Designing a minibinder against phage tail assembly chaperone G

The chemical problem at this site is to cover exposed aromatic and aliphatic side chains while accommodating the charges scattered among them, on a surface that is part helix and part loop. The target is phage tail assembly chaperone G from Terribacillus, possibly just one domain of it. Every structure and binding outcome here is computed, and none is measured.

Target sequence: MALTLKLTLTDDKGKQKEKLYTINKVKAVFLRKALEQDMRIDYTEMKLEVVDELVGFCVDVFGHQFSADEFYEGLNTDELFQTVGRIKAYCRGVQGITEANPPAADEEFEENKDTEPVGK

Starting binder, 86 residues: NEVEEVLREFKRKIERIAESGKDDEEIVEEIYEAYKETVKEFAKKSKNPAEIKYVTALMTLMVMKVLVMRGISADLWEYFFAKLNQ

A model of the two together, with the target as the first chain:
Amino acid sequence: MALTLKLTLTDDKGKQKEKLYTINKVKAVFLRKALEQDMRIDYTEMKLEVVDELVGFCVDVFGHQFSADEFYEGLNTDELFQTVGRIKAYCRGVQGITEANPPAADEEFEENKDTEPVGK
Amino acid sequence: NEVEEVLREFKRKIERIAESGKDDEEIVEEIYEAYKETVKEFAKKSKNPAEIKYVTALMTLMVMKVLVMRGISADLWEYFFAKLNQ
């Protein structure tokens, strides 16, 4: 199962463009790294160095098709950690994850589905 | 602050559930219910959609950590994420 990530990047002329990146397989080294991070990282306190490490992990998983700077630029702040989490889940073999980006489109569900922005 | 307090309280709750001695399926179901309840309660305190998304994303990372540390199977992971995406 392939995983796709969308980054909205700004070109030299200030115009926003969407870029799609895809991976098909995850090497075991990334599963190992994801496990080590979960053993060590306290997610209740997200210092910059921890965030940088998590972003670097995502860049590594995608084979450096984009840089950390592009990852930070291409995602809204409220998407960043959801995207990291979905990438980690994919690395652990969770099925059904085909997009790293959290669901942003309206779905036909009627209640407190998290949407952009989060509403009640 | 309120965000840190909610995250710490949620962490304690899911760790307690994971250490309860219950079946893996029951652990996952109870963690999901705790997740929903915590989000619902935090949303009463915060009307900032970006803050709510931030808290829920970190809570998802915390759940992932707990399930991994307990060796919960990939099938149960898929169940949890499917419910989150509903």

The binder's helix 3 lies across target Y43, F81, G85 and A89. Helix 1 meets target D42 and T44, and helix 4 reaches toward target V94 and Q95. Each mutant is made from, and compared with, the incumbent, the best design so far. All mutations are in the binder.

1. Modelling P49M/A57Q suggests poorer binding. In helix 3, P49 has no steady contact, while A57 rests against target F81 and Q82. Glutamine may be too large there, but the mutant has no reliable docked structure to show it.

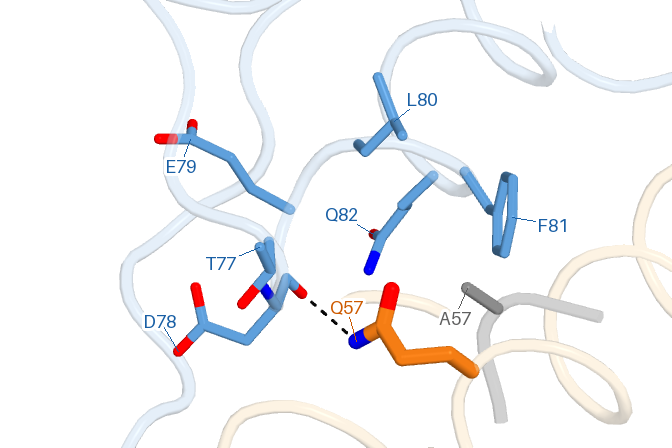
A57Q near target D78, F81 and Q82, with the old side chain gray, the new one orange and target residues blue. These views use one predicted model apiece and draw its polar contacts as dashes; the text counts only contacts that most of the models share.

2. Swap in K47Q/P49I and the binder is predicted to bind much like the incumbent. Loop position 47 stays uninvolved. The pose shifts, bringing binder I49 and K53 against target F109 and adding a backbone hydrogen bond from binder I72 to target R92, without evident benefit.

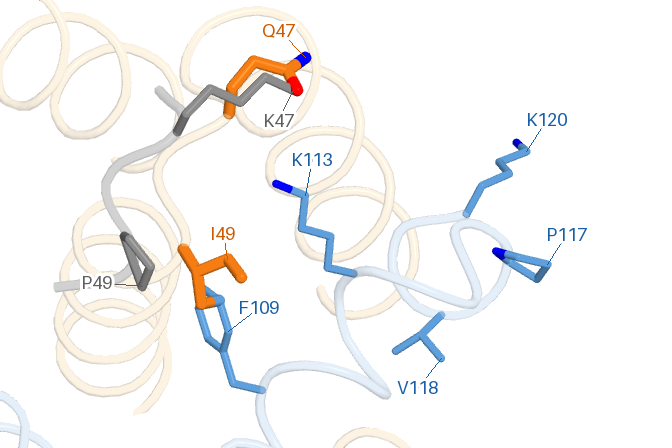
P49I and K47Q with target F109, K113 and P117.

3. Were the binder to take on E4D/L7M, the expected result would be a loss of binding. In helix 1, E4 grazes target T44 and L7 sits against it. Both changes are conservative, and with no dependable pose the loss goes unexplained.

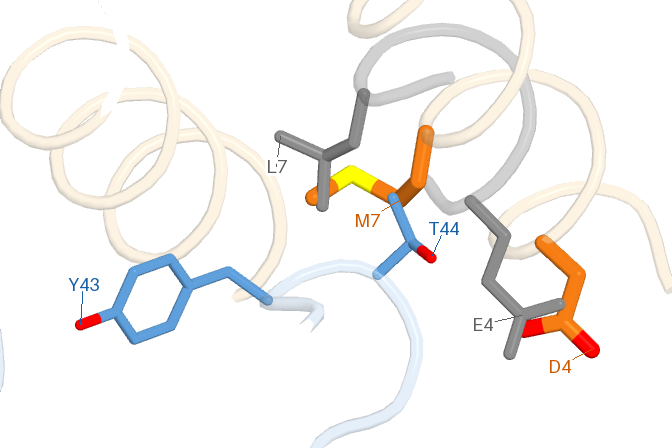
L7M and E4D beside target Y43 and T44.

4. Checked in silico, A50V/K53F looks like a downgrade. A50 lies at the edge of target D78, with which K53 forms a salt bridge. Two larger hydrophobic groups may suit that carboxylate poorly, though the mutant's placement is uncertain.

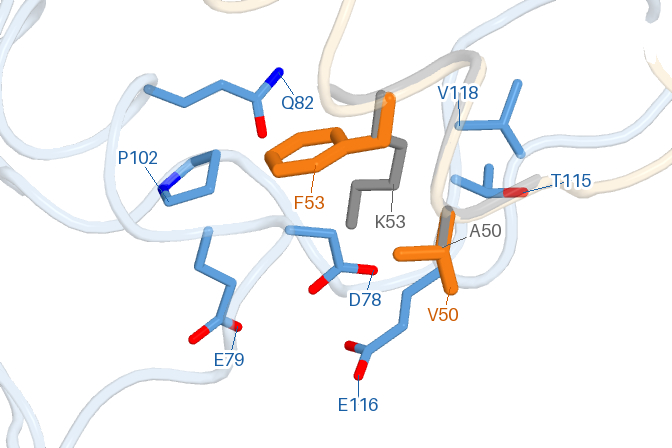
K53F and A50V laid onto the earlier design's pose, near target D78, E79 and Q82.

5. Modelling K47G/K53N/E78Q suggests essentially unchanged binding. G47 makes no contact. N53 still touches target D78 without the salt bridge, while Q78 in helix 4 adds contact with target V94 and a hydrogen bond to the Q95 backbone. Either the bridge matters little or the changes offset each other.

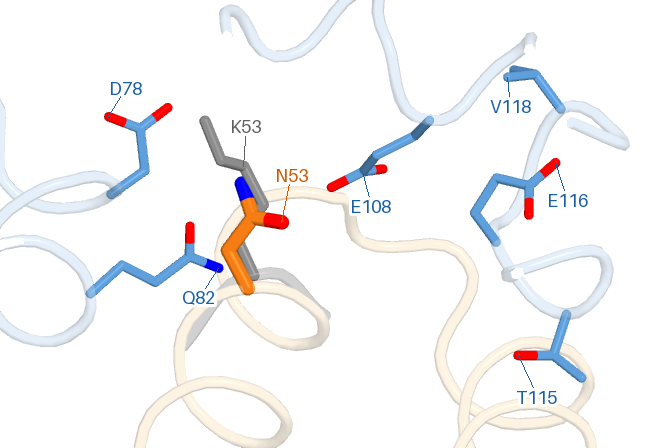
K53N with target D78 and Q82.

6. Swap in K44Y/E78L/Q86N and the binder ends up weaker in the prediction. Of the three, only E78 has a steady partner, target Q95. Leucine cannot hydrogen-bond through its side chain to that loop, but no trustworthy pose emerges to assign blame.

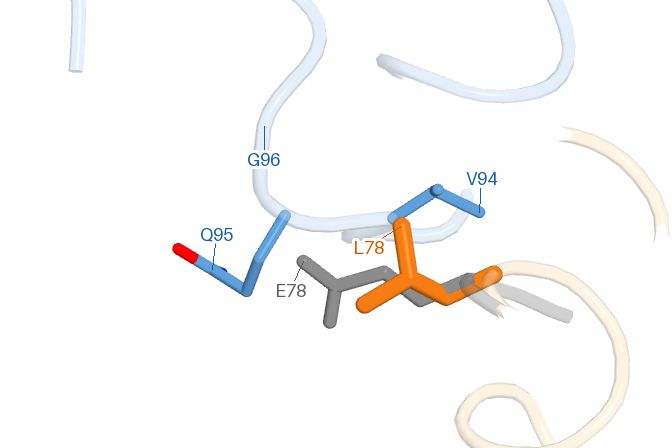
E78L beside target V94, Q95 and G96.

7. With K11T/V68Y, the expected result is a loss of binding. Threonine cannot keep K11's salt bridge to target D42, and tyrosine may crowd the spot where V68 meets target L35 and R92. Lacking a reliable pose, we cannot tell which matters.

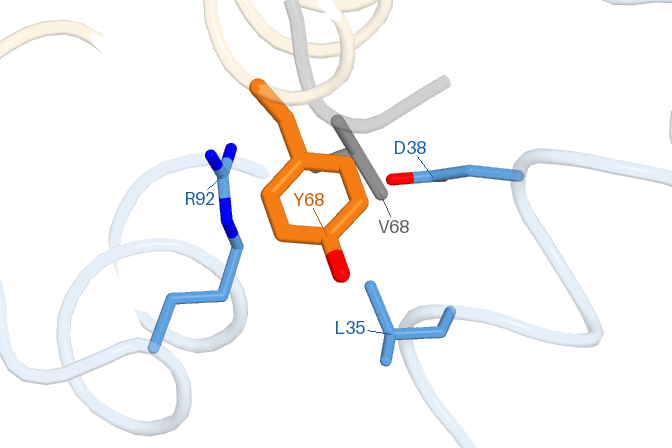
V68Y among target L35, D38 and R92.

8. On computation, A74V/F81W looks like an upgrade. In helix 4, binder F81 touches only target A89, whereas tryptophan spans target R86, A89, V94 and I97. V74 just brushes target R92, which binder W77 leaves. The broader ring is the likelier contributor, and both mutations carry forward.

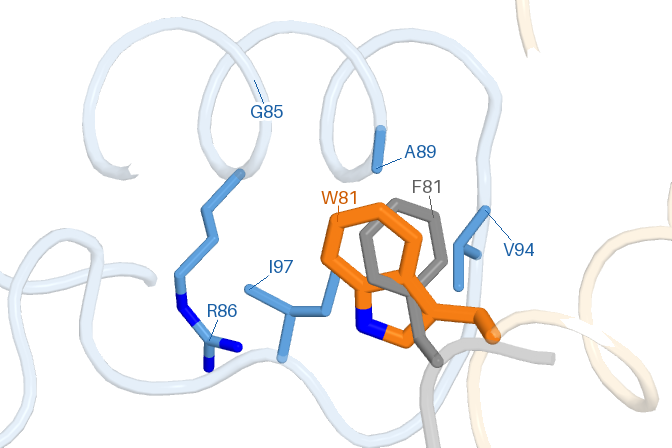
F81W with target R86, A89, V94 and I97.

9. Modelling L58I/V68A suggests better binding. I58 keeps leucine's contacts with target M46 and F81 and adds Y43, so its branching may fit this hydrophobic cluster better. A68 loosens contact with target L35, perhaps letting helix 3 settle, as binder M64 gains a backbone hydrogen bond to target R92. This becomes the incumbent.

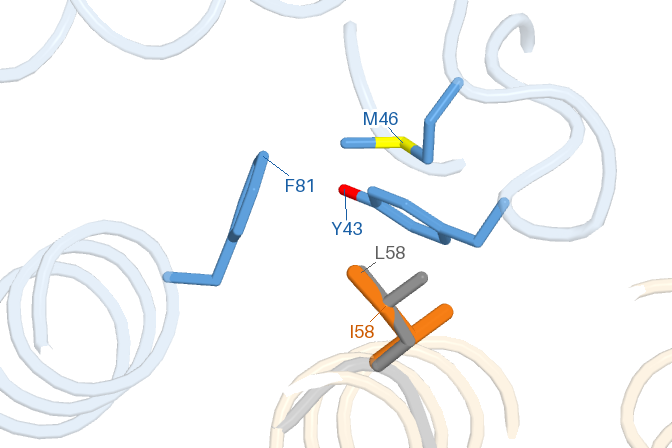
L58I against target Y43, M46 and F81.

10. Swap in A57G/M64L/E78Q and the binder is predicted to be stronger. G57 eases off target F81 and Q82, L64 trades target K88 and R92 for G85 while keeping A89, and Q78 stays on target V94 and Q95. Binder L61 now meets target F81, and binder T56 hydrogen-bonds to target Q82. Less bulk may seat the helix better. All three are kept.

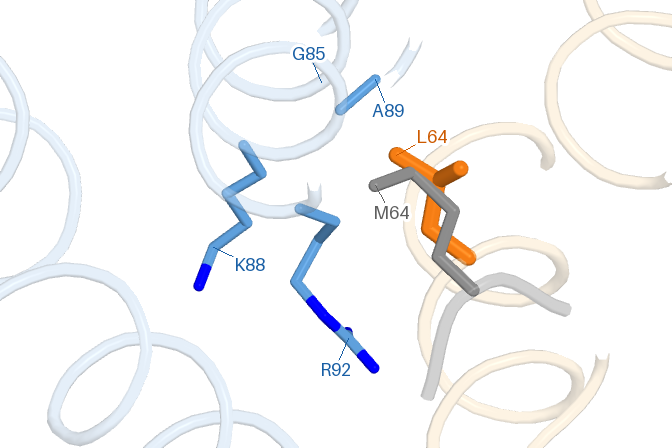
M64L with target G85, K88, A89 and R92.

11. Were the binder to take on M62N/L64N/N85K, binding would be expected to fall. The asparagines largely give up the contacts of M62 with target Y43 and T44, and of L64 with target G85 and A89. K85 reaches the target G96 backbone, but replaces a hydrogen bond to target R86 with a probably repulsive pairing of positive charges.

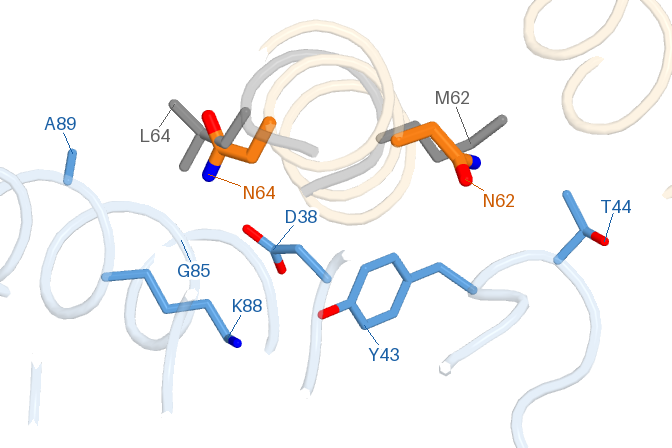
L64N and M62N near target Y43, T44, G85 and A89.

12. Checked in silico, Y54N/I58T looks like a severe downgrade. N54 only grazes target F81, and T58 keeps target Y43 but loses M46 and F81. Binder L61 also leaves that ring. Small polar side chains apparently cannot cover this hydrophobic patch.

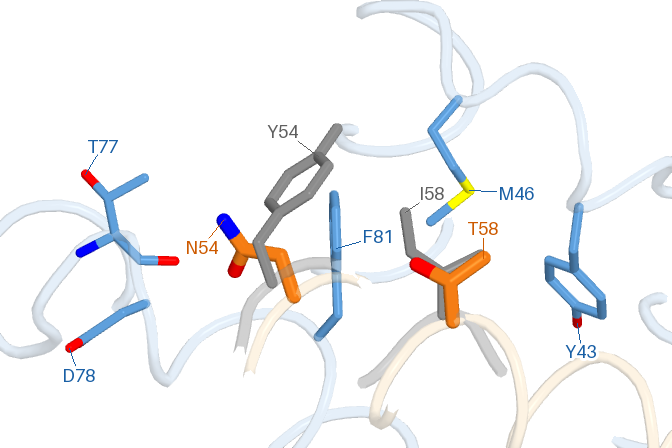
I58T and Y54N with target Y43, M46 and F81.

13. Modelling I58A/M62R/Q86K suggests far poorer binding, with no dependable pose. Alanine probably leaves a gap at target Y43, M46 and F81, while arginine puts a charge where M62 covers target Y43 and T44. Binder Q86 is peripheral, only skimming target E111.

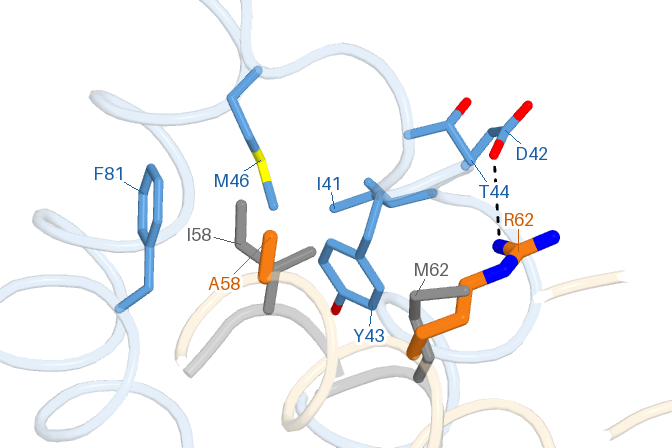
M62R and I58A near target Y43, T44, M46 and F81.

14. Swap in D75E/W77Q and the binder ends up far stronger in the prediction. Position 75 touches nothing, and Q77 meets target V94 as tryptophan does. Elsewhere, binder T60 takes over from T56 in hydrogen-bonding to target Q82, and also contacts target I97. Shedding the indole may let the helices reseat, though local contacts hardly explain so large a gain. Both carry forward.

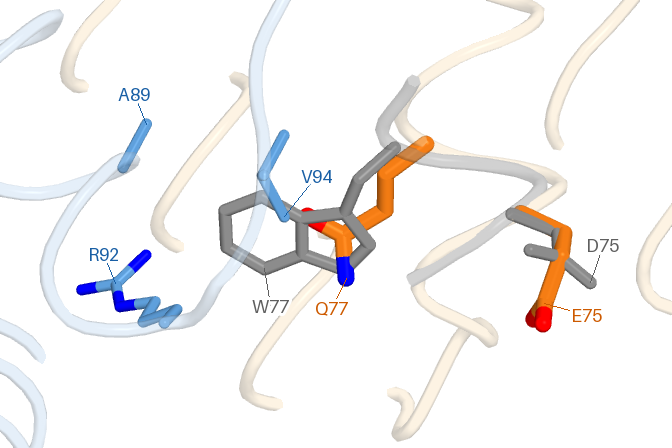
W77Q and D75E with target A89, R92 and V94.

15. With K53N/Y54L, the expected result is a large loss of binding. N53 hydrogen-bonds to target D78, but L54 keeps only target F81, losing tyrosine's reach to T77. Binder T60 and L64 both leave target I97. Since K53N is tolerated in mutant 5, suspicion falls on the missing ring.

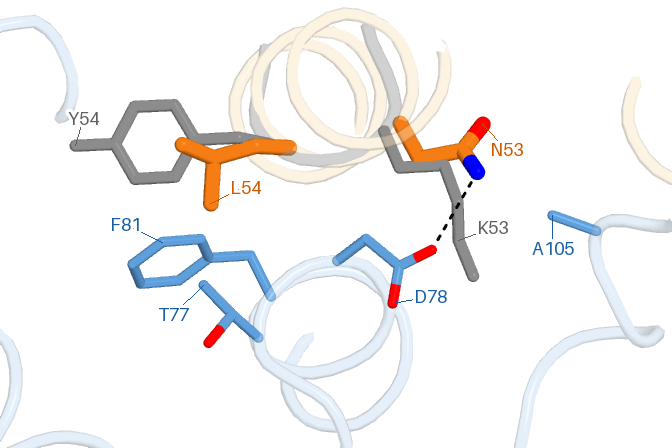
K53N and Y54L near target T77, D78 and F81, with the old binder laid onto the new pose.

16. On computation, Y54L/T56A looks like a downgrade. L54 again loses target T77, while position 56 merely brushes target Q82 either way. The pose shifts, and binder M62 and L64 leave target T44 and A89, respectively. The shared mutation strengthens the case for tyrosine at 54.

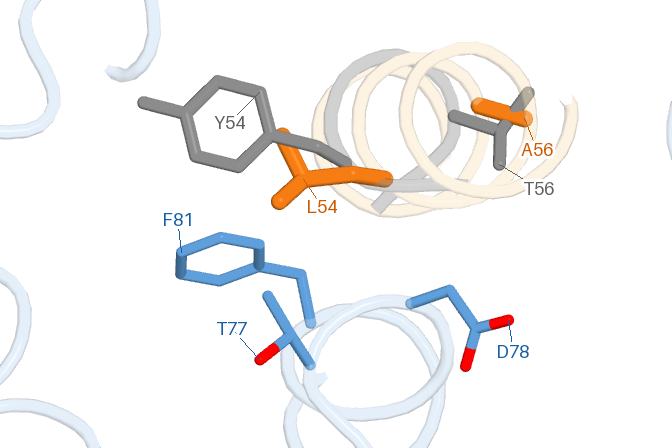
Y54L and T56A near target T77, D78 and F81, with the old binder laid onto the new pose.

17. Modelling L64E/N85D suggests far poorer binding. E64 and D85 form salt bridges with target R92 and R86, respectively. But E64 abandons leucine's contacts with target G85, A89 and I97 and sits near the like charge of target D38. The pose shifts and binder T60 loses its hydrogen bond to target Q82. The ion pairs seemingly cannot repay the lost packing.

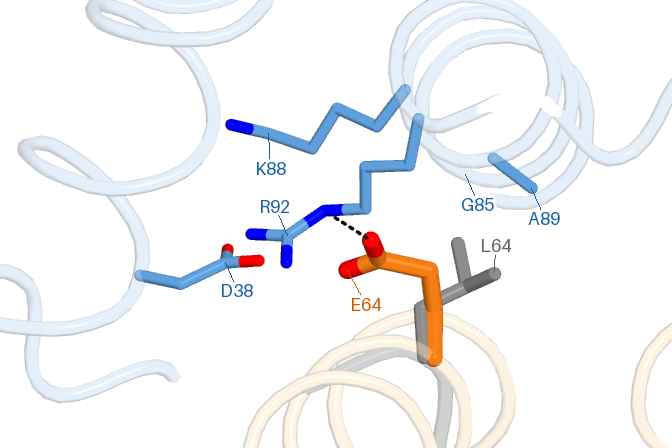
L64E with target D38, G85, A89 and R92, with the old binder laid onto the new pose.

The best design overall is mutant 14, carrying A57G/L58I/M64L/V68A/A74V/D75E/W77Q/E78Q/F81W. It is predicted to bind far better than the start, with a confidently modelled interface.

Final binder: NEVEEVLREFKRKIERIAESGKDDEEIVEEIYEAYKETVKEFAKKSKNPAEIKYVTGIMTLMVLKVLAMRGISVELQQYFWAKLNQ

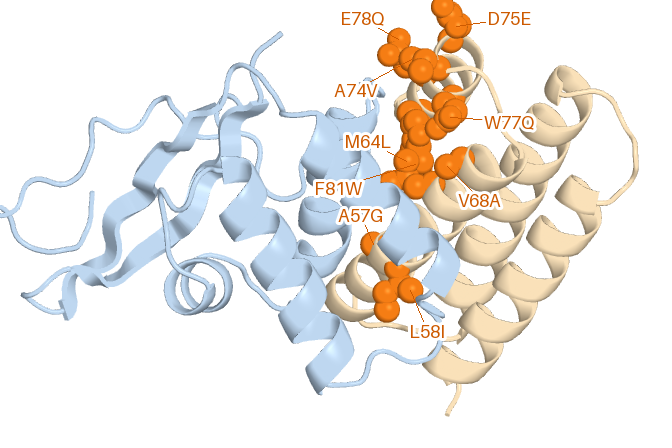
The final complex, with the target pale blue, the binder pale orange and side chains that differ from the start as orange spheres.

The predictions favor a hydrophobic face on the binder's helix 3, though no mutation is tested alone. That means tyrosine at 54 over target T77 and F81, isoleucine at 58 with L61 and M62 around the target Y43 and F81 patch, and leucine at 64 against target G85, A89 and I97. Positions 57 and 68 appear to prefer small residues. On helix 4, the predictions favor tryptophan at 81 and glutamine at 77 and 78 along the target loop from V94 to I97.

Polar contacts frame this core: binder K11 pairs with target D42, binder T60 hydrogen-bonds to target Q82, and binder K65 to the backbone of target D38 and I41. The predictions argue against bulk at 57 or 68, losing the ring at 54, and polar or charged side chains at 58, 62 and 64, even when a new salt bridge is on offer.